# Fitting a minibinder to a Sporolactobacillus rubrerythrin domain

The surface this binder covers is a patch of leucines and other hydrophobic side chains on neighbouring helices, bordered by a serine-rich stretch and a loop carrying histidine and aspartate. It belongs to a rubrerythrin diiron-binding domain-containing protein from Sporolactobacillus.

Target sequence: MYYDEEQYRQMSQESPSSSLIKDILGSIKGEATGVDFYGRLAEAAPTPQMREDILRIQHDEHDHFLMYSRLYTQLTGTKPVFQITPVQFQSFRQGLQIAYRDELEDYEKYRNFYLMTHDQTLRDIFFRAFSDEIKHAVRIGFMETSLR

Starting minibinder, 87 residues: MTREEKIEEIKRLLREFGEKYFSGEGSNEELLAIAYRVADLAKEAGLPILDVERILRELYPDIDPKDLKKIMFFFVIGFLKPLLNRQ

Computed backbone of the complex, before any changes:
């Protein structure tokens, strides 16, 4: 019980692949996993301010979920099919540490998508996504260092 | 065009795309024009975007994963044309 990389991977994005379409499905699964995680993390928050901040992060994750699901359906003609495995945490601080790492990984993923497309509308979508993720990482990091 | 003829035209267009992309001689506008044509034919033939990706892997079995993703963004744009509300 010393170390569990697979638990971290389940909340984070799926492993990088050569398939862009599979990466988008992995992002949808990650966003859905995040919505569930942040809901439970907000309930564990020690202050109303931290709870409120986490719920705002959850809201952004849900918006990303809806946006990527719409893109996926338009691209493939089918709804995304996936199952999430809820990511567990033992304490509020551990939950923040898990979330911090995952937000930074998502930041890099969406920034890379931004860099790979020349379409202005897709670039705007990915810009909003990765700027949201870095904003979330800053909020989470500040919360974690503010814990006593 | 029959479905089979559409698939053969898609393969021809994907070869043209690859030649222009890998030579560095194709502009983004030229590459995107090919992607729109491929997307139109694929939709008419009932071919999902993942089949376009599969055909590209068959044409270029040693393709660099970064190039495949960059190429697939052109076809993502082509398939999403109505959603993107082009100006």
């Amino acid at each position: 019980m010393y170390y569990d990389e697979e638990q971290y991977r389940q909340m984070s994005q799926e492993s990088p692949s050569s398939s862009l379409i599979k990466d988008i499905l992995g992002s949808i699964k990650g966003e859905a996993t995040g919505v569930d995680f942040y809901g439970r993390l907000a309930e564990a928050a020690p202050t109303p301010q931290m709870r409120e901040d986490i719920l705002r992060i959850q809201h952004d994750e849900h918006d990303h979920f809806l946006m990527y699901s719409r893109l996926y359906t338009q691209l493939t003609g089918t709804k995304p099919v996936f199952q999430i495995t809820p990511v567990q945490f033992q304490s509020f601080r551990q939950g923040l540490q898990i979330a911090y790492r995952d937000e930074l990984e998502d930041y890099e993923k969406y920034r890379n998508f931004y860099l790979m497309t020349h379409d202005q509308t897709l670039r705007d979508i990915f810009f909003r996504a990765f700027s949201d993720e870095i904003k979330h990482a800053v909020r989470i990091g500040f919360m974690e260092t503010s814990l006593r | 065009m029959t479905r089979e003829e559409k698939i053969e035209e898609i393969k021809r267009l994907l070869r043209e795309f690859g030649e222009k992309y890998f030579s560095g001689e194709g502009s983004n506008e030229e590459l995107l024009a090919i992607a729109y044509r491929v997307a139109d034919l694929a939709k008419e033939a009932g071919l999902p975007i993942l089949d376009v990706e599969r055909i590209l892997r068959e044409l270029y079995p040693d393709i660099d994963p970064k190039d495949l993703k960059k190429i697939m963004f052109f076809f993502v744009i082509g398939f999403l044309k109505p959603l993107l509300n082009r100006q």

Each step makes one or two swaps in the parent, the best design so far. All structures and outcomes here come from computational predictions assessed at the interface, and none is measured.

## Helix 3 and the serine-rich stretch

The binder's N28, on helix 2, grazes target H118, while its E53, on helix 3, rests against target S19 and hydrogen-bonds to it. How is the favourability of binding affected by N28L together with E53T?

It is predicted to drop sharply, and the variant has no reliable placement on the target. Losing the S19 hydrogen bond may matter, but either swap could be responsible.

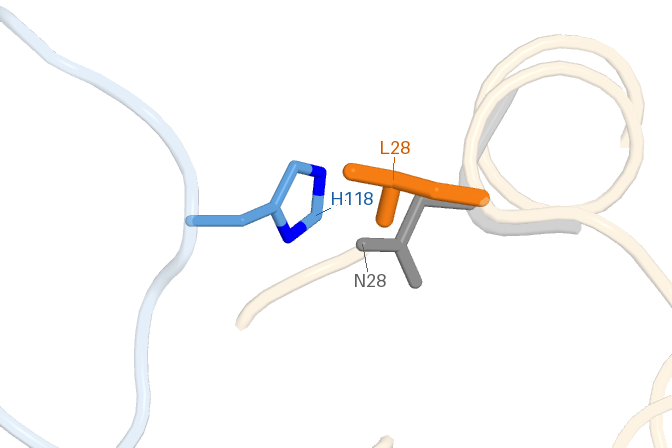
N28L near target H118, laid onto the parent's pose, with the old side chain gray, the new one orange and the target residue blue. In every panel, a dashed line is a polar contact in that particular model; the text goes by what most predictions agree on, which may be fewer bonds.

What is the binding outcome of E53R alone, which puts a positive charge on the partner of target S19?

Severely impaired binding, in the prediction, with no dependable pose. Glutamate can accept a hydrogen bond from a serine hydroxyl, a role that arginine, a donor, probably cannot fill.

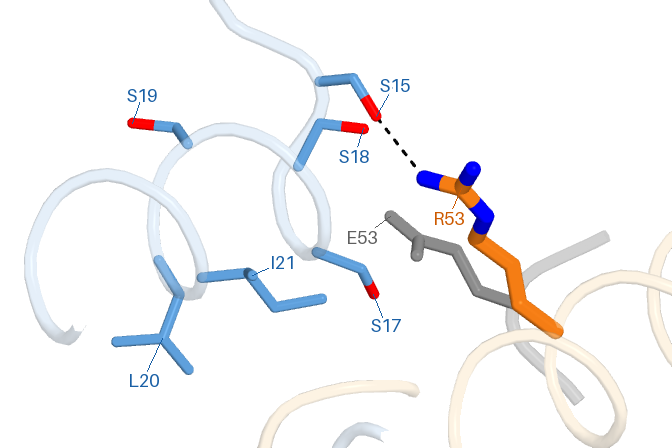
E53R beside target S15 and the stretch from S17 to I21.

Binder I49 lies against target I21 and L75. Would you estimate that I49V strengthens, weakens or preserves binding?

Weakens, by the computed estimate. The pose is uncertain, but valine is one carbon smaller and may fill this hydrophobic spot less completely.

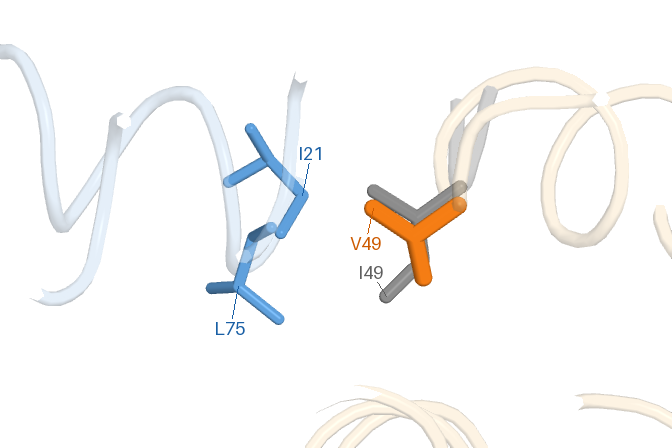
I49V with target I21 and L75.

## Along helix 4

Binder M72 leans on target L20. Would the binder bind better or worse after M72Y?

Much worse, the prediction suggests, and no clear binding arrangement emerges. A rigid aromatic ring may not fit where flexible methionine does.

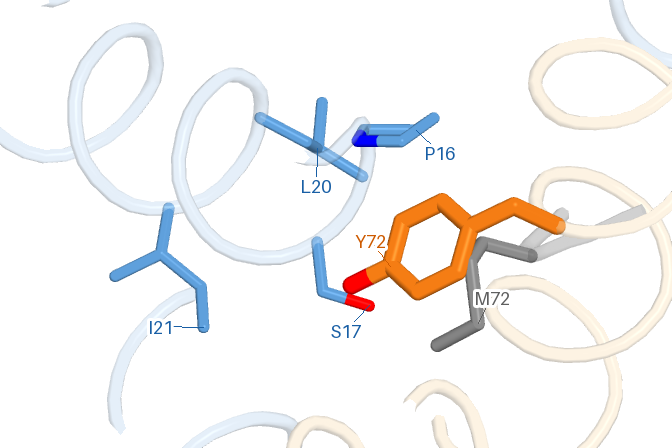
M72Y among target P16, S17, L20 and I21.

Near the end of helix 4, binder L84 meets target T121 and L122. After L84Q, does the binder hold the target more or less avidly?

Less avidly, as modelled. Q84 keeps no steady contact, although binder F73 now reaches target L122 and binder L80 reaches target L71. A polar amide seems a poor substitute for leucine's hydrophobic tip.

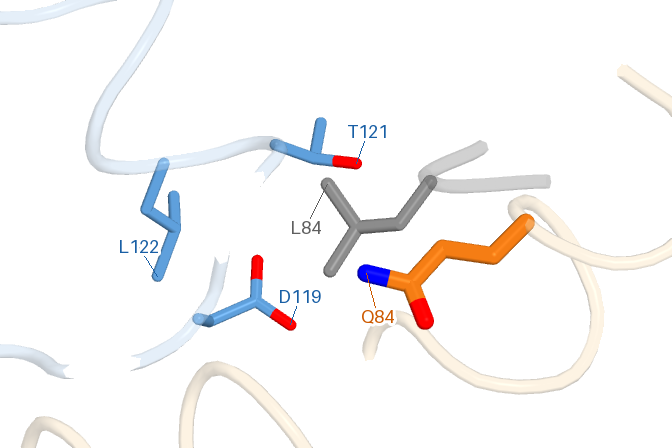
L84Q near target D119, T121 and L122.

Binder P82 only brushes target Q74. Does P82A weaken the interaction?

Yes, it is predicted to weaken greatly, leaving no trustworthy pose. So faint a contact does not explain this. Proline often bends a helix, so it may help position its neighbours.

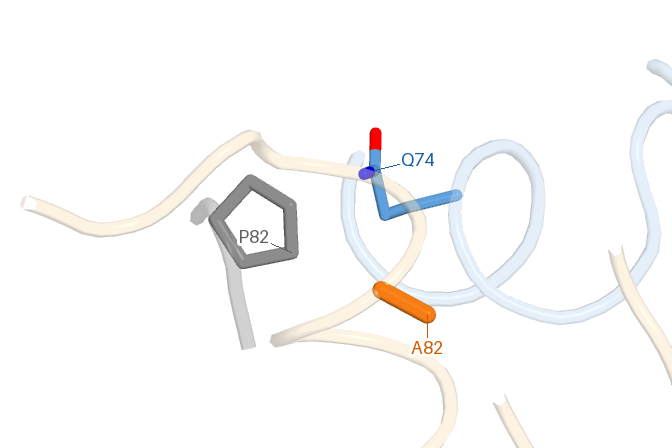
P82A near target Q74, laid onto the parent's pose.

How is the favourability of binding affected by L84A, which trims the leucine touching target T121 and L122 to a methyl group?

Its computed value goes down. Alanine loses steady contact, probably because it is too short, and a new contact between binder L80 and target L71 does not compensate.

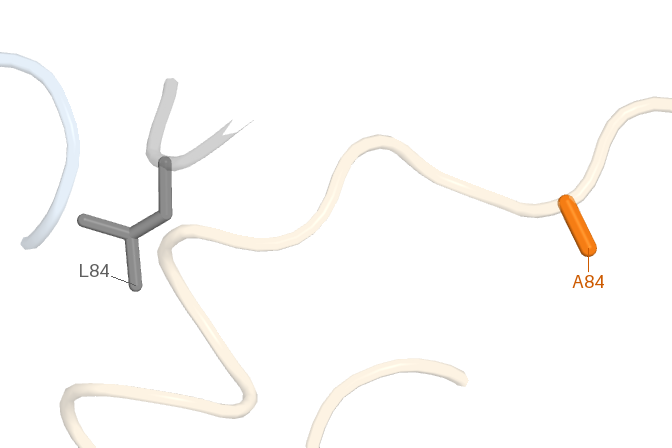
L84A, with the parent laid onto the variant's pose and no target residue close enough to draw.

And what is the outcome of L84V, which offers target T121 and L122 a shorter branched side chain?

Impaired binding is predicted, and V84 has no lasting contact. Binder L80 again gains target L71, while target H118 gains a hydrogen bond with binder N28 and loses its packing with binder F74. Taken together, the swaps at 84 suggest a need for both reach and hydrophobicity.

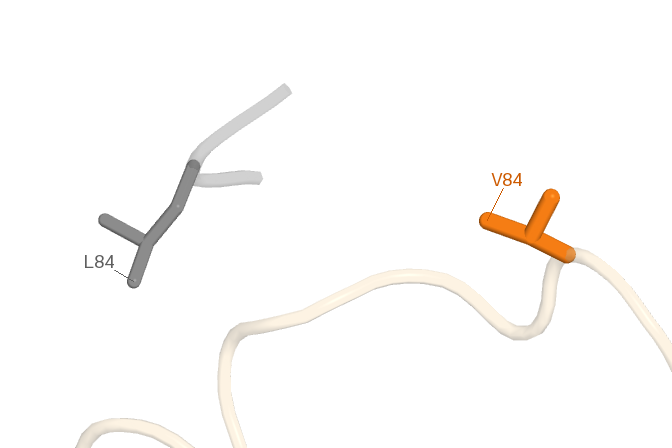
L84V, with the parent laid onto the variant's pose and no target residue within drawing range.

## The borders of the patch

The parent is still the starting design, with E53 hydrogen-bonded to target S19. Is your best guess that E53F strengthens, weakens or preserves binding?

Weakens it greatly, by this prediction, and the binder cannot be placed with confidence. Phenylalanine offers serine no comparable hydrogen bond. Like threonine and arginine, it lacks the long carboxylate arm that this spot appears to prefer.

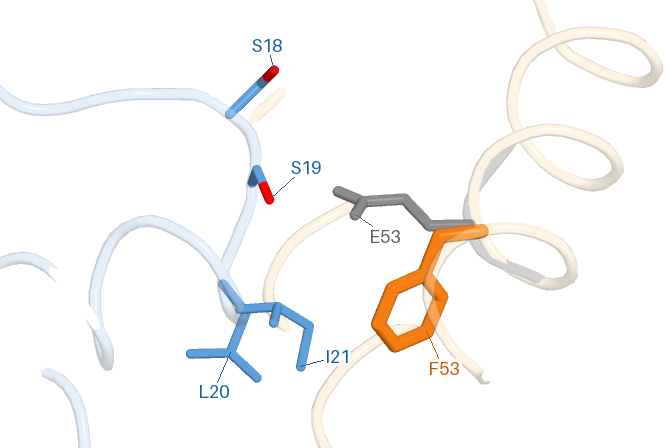
E53F, laid onto the parent's pose, beside target S18, S19, L20 and I21.

Binder F73 nestles among target L20, F113, M116, T117 and F126. Would the binder bind better or worse after F73E?

Better, according to the prediction, and this variant becomes the parent. E73 only skims target H118 and D119, and the whole binder shifts. Its K43 now hydrogen-bonds to target Q74, its P48 meets target T76, and its I49 forms a backbone-to-backbone hydrogen bond with target L75. Meanwhile I49 leaves target I21, and E53 leaves target S19.

A charged group is costly to bury among hydrophobic residues, so glutamate plausibly favours a different seating. The gain probably comes from that seating more than from E73's own contacts.

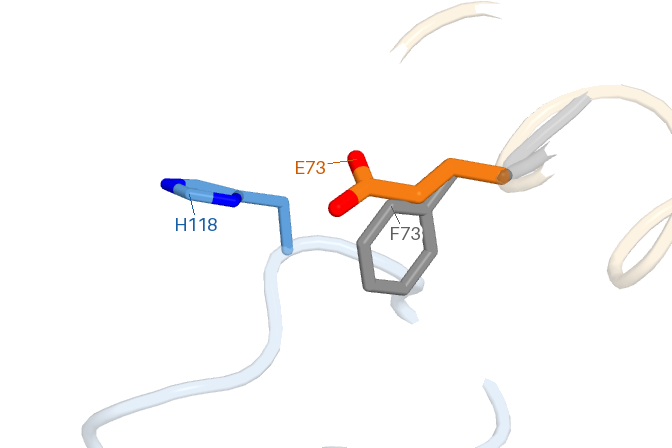
F73E near target H118, with the previous binder laid onto the variant's pose.

## The loop before helix 3 and its neighbours

In the new parent, loop residue P48 touches target T76, and L80 sits among target L71, L75, T121 and L122. After P48T with L80F, does the binder bind more or less avidly?

Far less avidly, as modelled. T48 still touches T76, but F80 now meets target M67, L71, L122 and I125, and the pose moves. The ring may be too bulky for leucine's seat, though the effects of the two swaps cannot be separated.

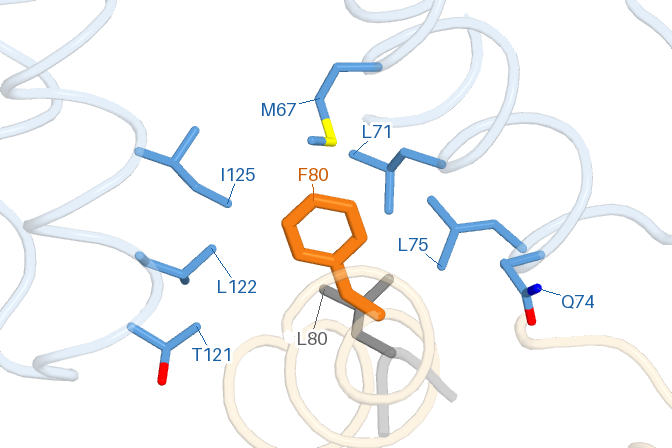
L80F amid target M67, L71, Q74, L75, T121, L122 and I125.

Binder L50 covers target S17, S18 and I21. Does L50V weaken the interaction?

No, the predicted interaction is essentially unaffected, and the parent stays. V50 keeps only S17, which binder I49 now touches too. That may offset the loss, or the lost contacts may count for little.

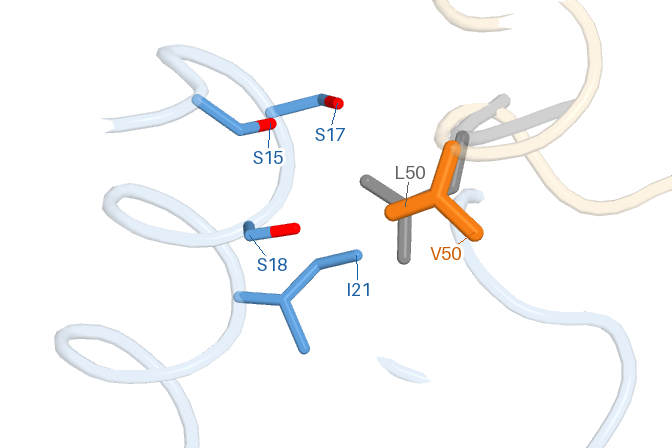
L50V with target S15, S17, S18 and I21.

Binder I49 rests on target L75, and their backbones share a hydrogen bond. How does I49L affect the favourability of binding?

It is computed to be about the same, so the swap is not kept. L49 retains both interactions and adds target S17, while binder L83 loses target R70. Leucine preserves the bulk that valine lacks, which may explain their different results, although valine is tested only in the starting design.

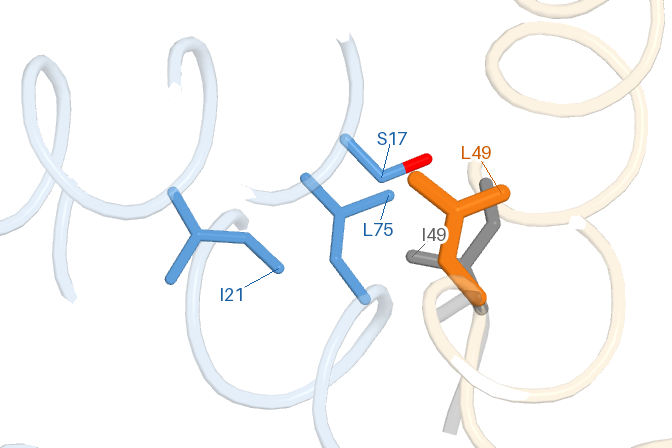
I49L with target S17, I21 and L75.

How would you characterise the outcome of P48L, which replaces the proline lying against target T76?

Badly impaired binding, by prediction. L48 touches target T76 and G77, but the backbone hydrogen bond between binder I49 and target L75 disappears. The loop's geometry seems to matter more than extra contact.

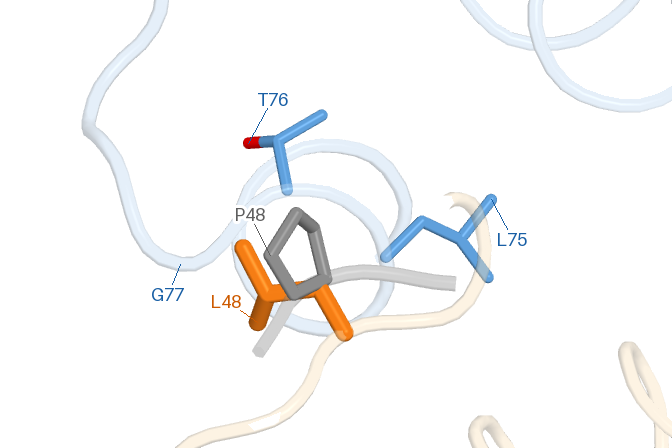
P48L beside target L75, T76 and G77.

## Facing the target helix from R70 to T76

Binder L83 lies across target R70, L71 and Q74. Would you expect L83D to strengthen, weaken or preserve binding?

It weakens binding severely, by the computed estimate, and yields no credible pose. Aspartate could in principle pair with R70, but it is short and probably forfeits leucine's hydrophobic packing.

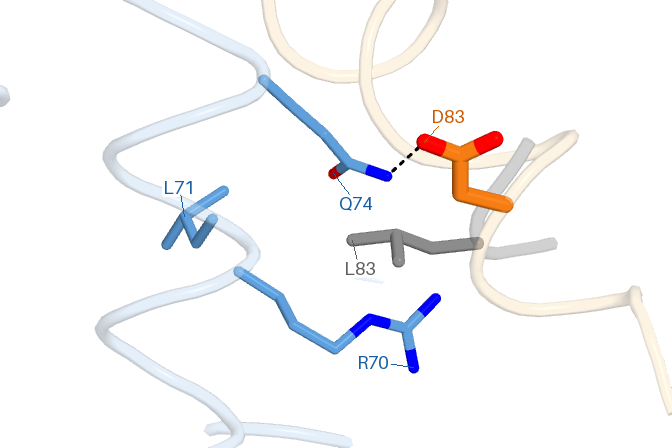
L83D facing target R70, L71 and Q74.

Binder F79 presses on target L75. Would binding be better or worse after F79S?

Far worse, the modelling indicates, with the pose unresolved. Small, polar serine likely leaves a gap over L75 and may also loosen the binder's own packing.

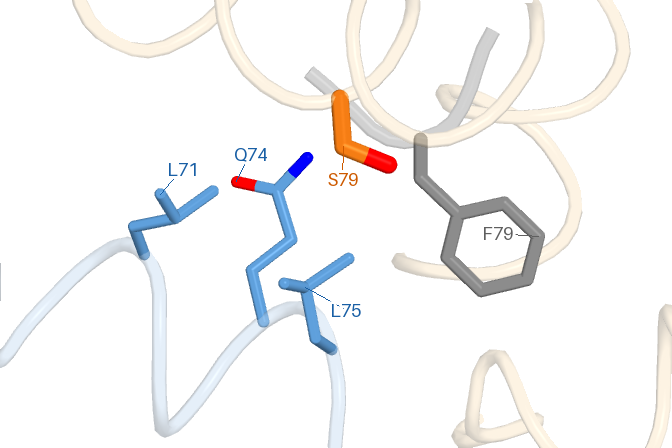
F79S near target L71, Q74 and L75.

Binder P48 contacts target T76, whereas binder K70 has no steady partner on the target. After P48N with K70Q, is binding more or less avid?

More avid, the prediction suggests, and both swaps join F73E in the parent. N48 stays against T76 and adds a hydrogen bond to its backbone, while Q70 makes no steady contact. Binder I49 also gains target S17, and binder K69 gains target P16. Asparagine's amide can make a bond that proline and leucine cannot, and that T48 does not show. This is a plausible explanation, but neither swap is tested alone.

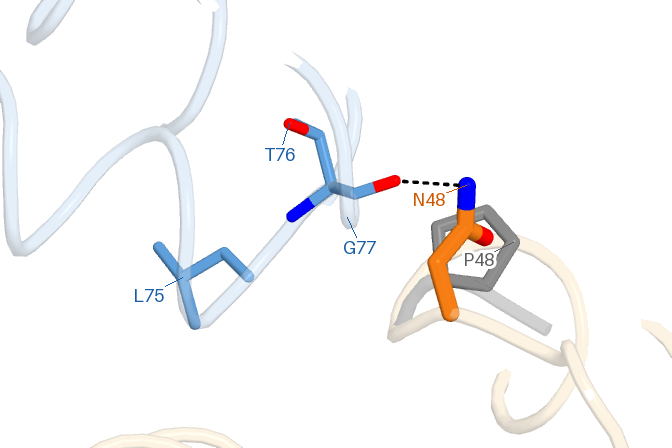
P48N beside target L75, T76 and G77.

## Beside the target's H118 and D119 loop

Binder I77 sits against target D119. Does I77V weaken the interaction?

No, the interaction is predicted to tighten, and the swap is kept. V77 still touches D119, while binder K69 lets go of target P16. A smaller hydrophobic group may crowd the charged aspartate less, but the contacts do not establish a reason.

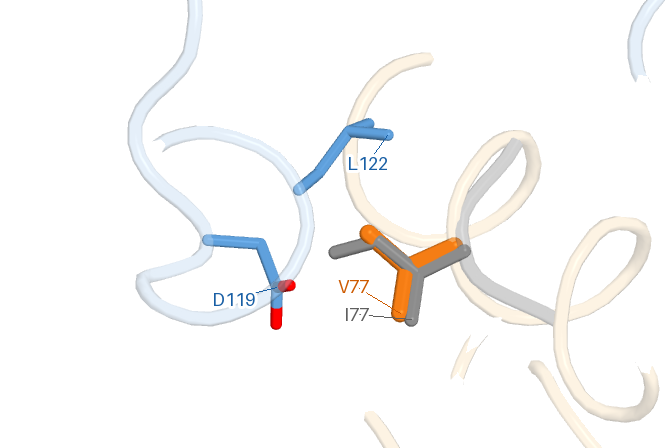
I77V with target D119 and L122.

## What this surface asks of a binder

The best design carries P48N, K70Q, F73E and I77V. It is predicted to bind far better than the starting design, with a confidently modelled interface.

Final sequence: MTREEKIEEIKRLLREFGEKYFSGEGSNEELLAIAYRVADLAKEAGLNILDVERILRELYPDIDPKDLKQIMEFFVVGFLKPLLNRQ

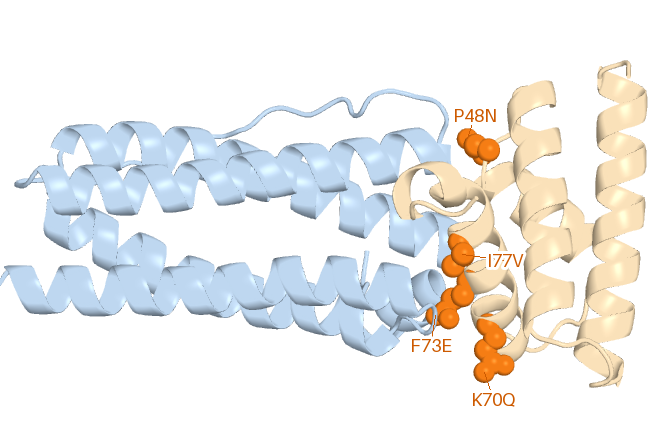
The final complex, with the target pale blue, the binder pale orange and the side chains changed by P48N, K70Q, F73E and I77V as orange spheres.

The predictions favour a hydrophobic face on helix 4, where binder V76, F79, L80, L83 and L84 cover target L20, L71, L75 and L122. They prefer a large nonpolar side chain at 79, leucine at 83 and 84, and valine over isoleucine at 77. On helix 3, isoleucine or leucine serves at 49, and leucine or valine at 50.

Around that core they favour polar partners. In the final model, binder E53 hydrogen-bonds to target S15 and S17, E73 to target H118, K43 to target Q74, and N48 to the backbone of target T76. The backbone bond between binder I49 and target L75 also appears worth preserving.

The predictions argue against replacing E53, putting leucine at 48 or tyrosine at 72, exchanging P82 for alanine, or making 79, 83 or 84 small or polar. Phenylalanine at 80 is suspect too, though it is tested only alongside another swap. At 73, they prefer a lightly touching glutamate to a well-packed phenylalanine, so a side chain is best judged by how the whole binder sits with it.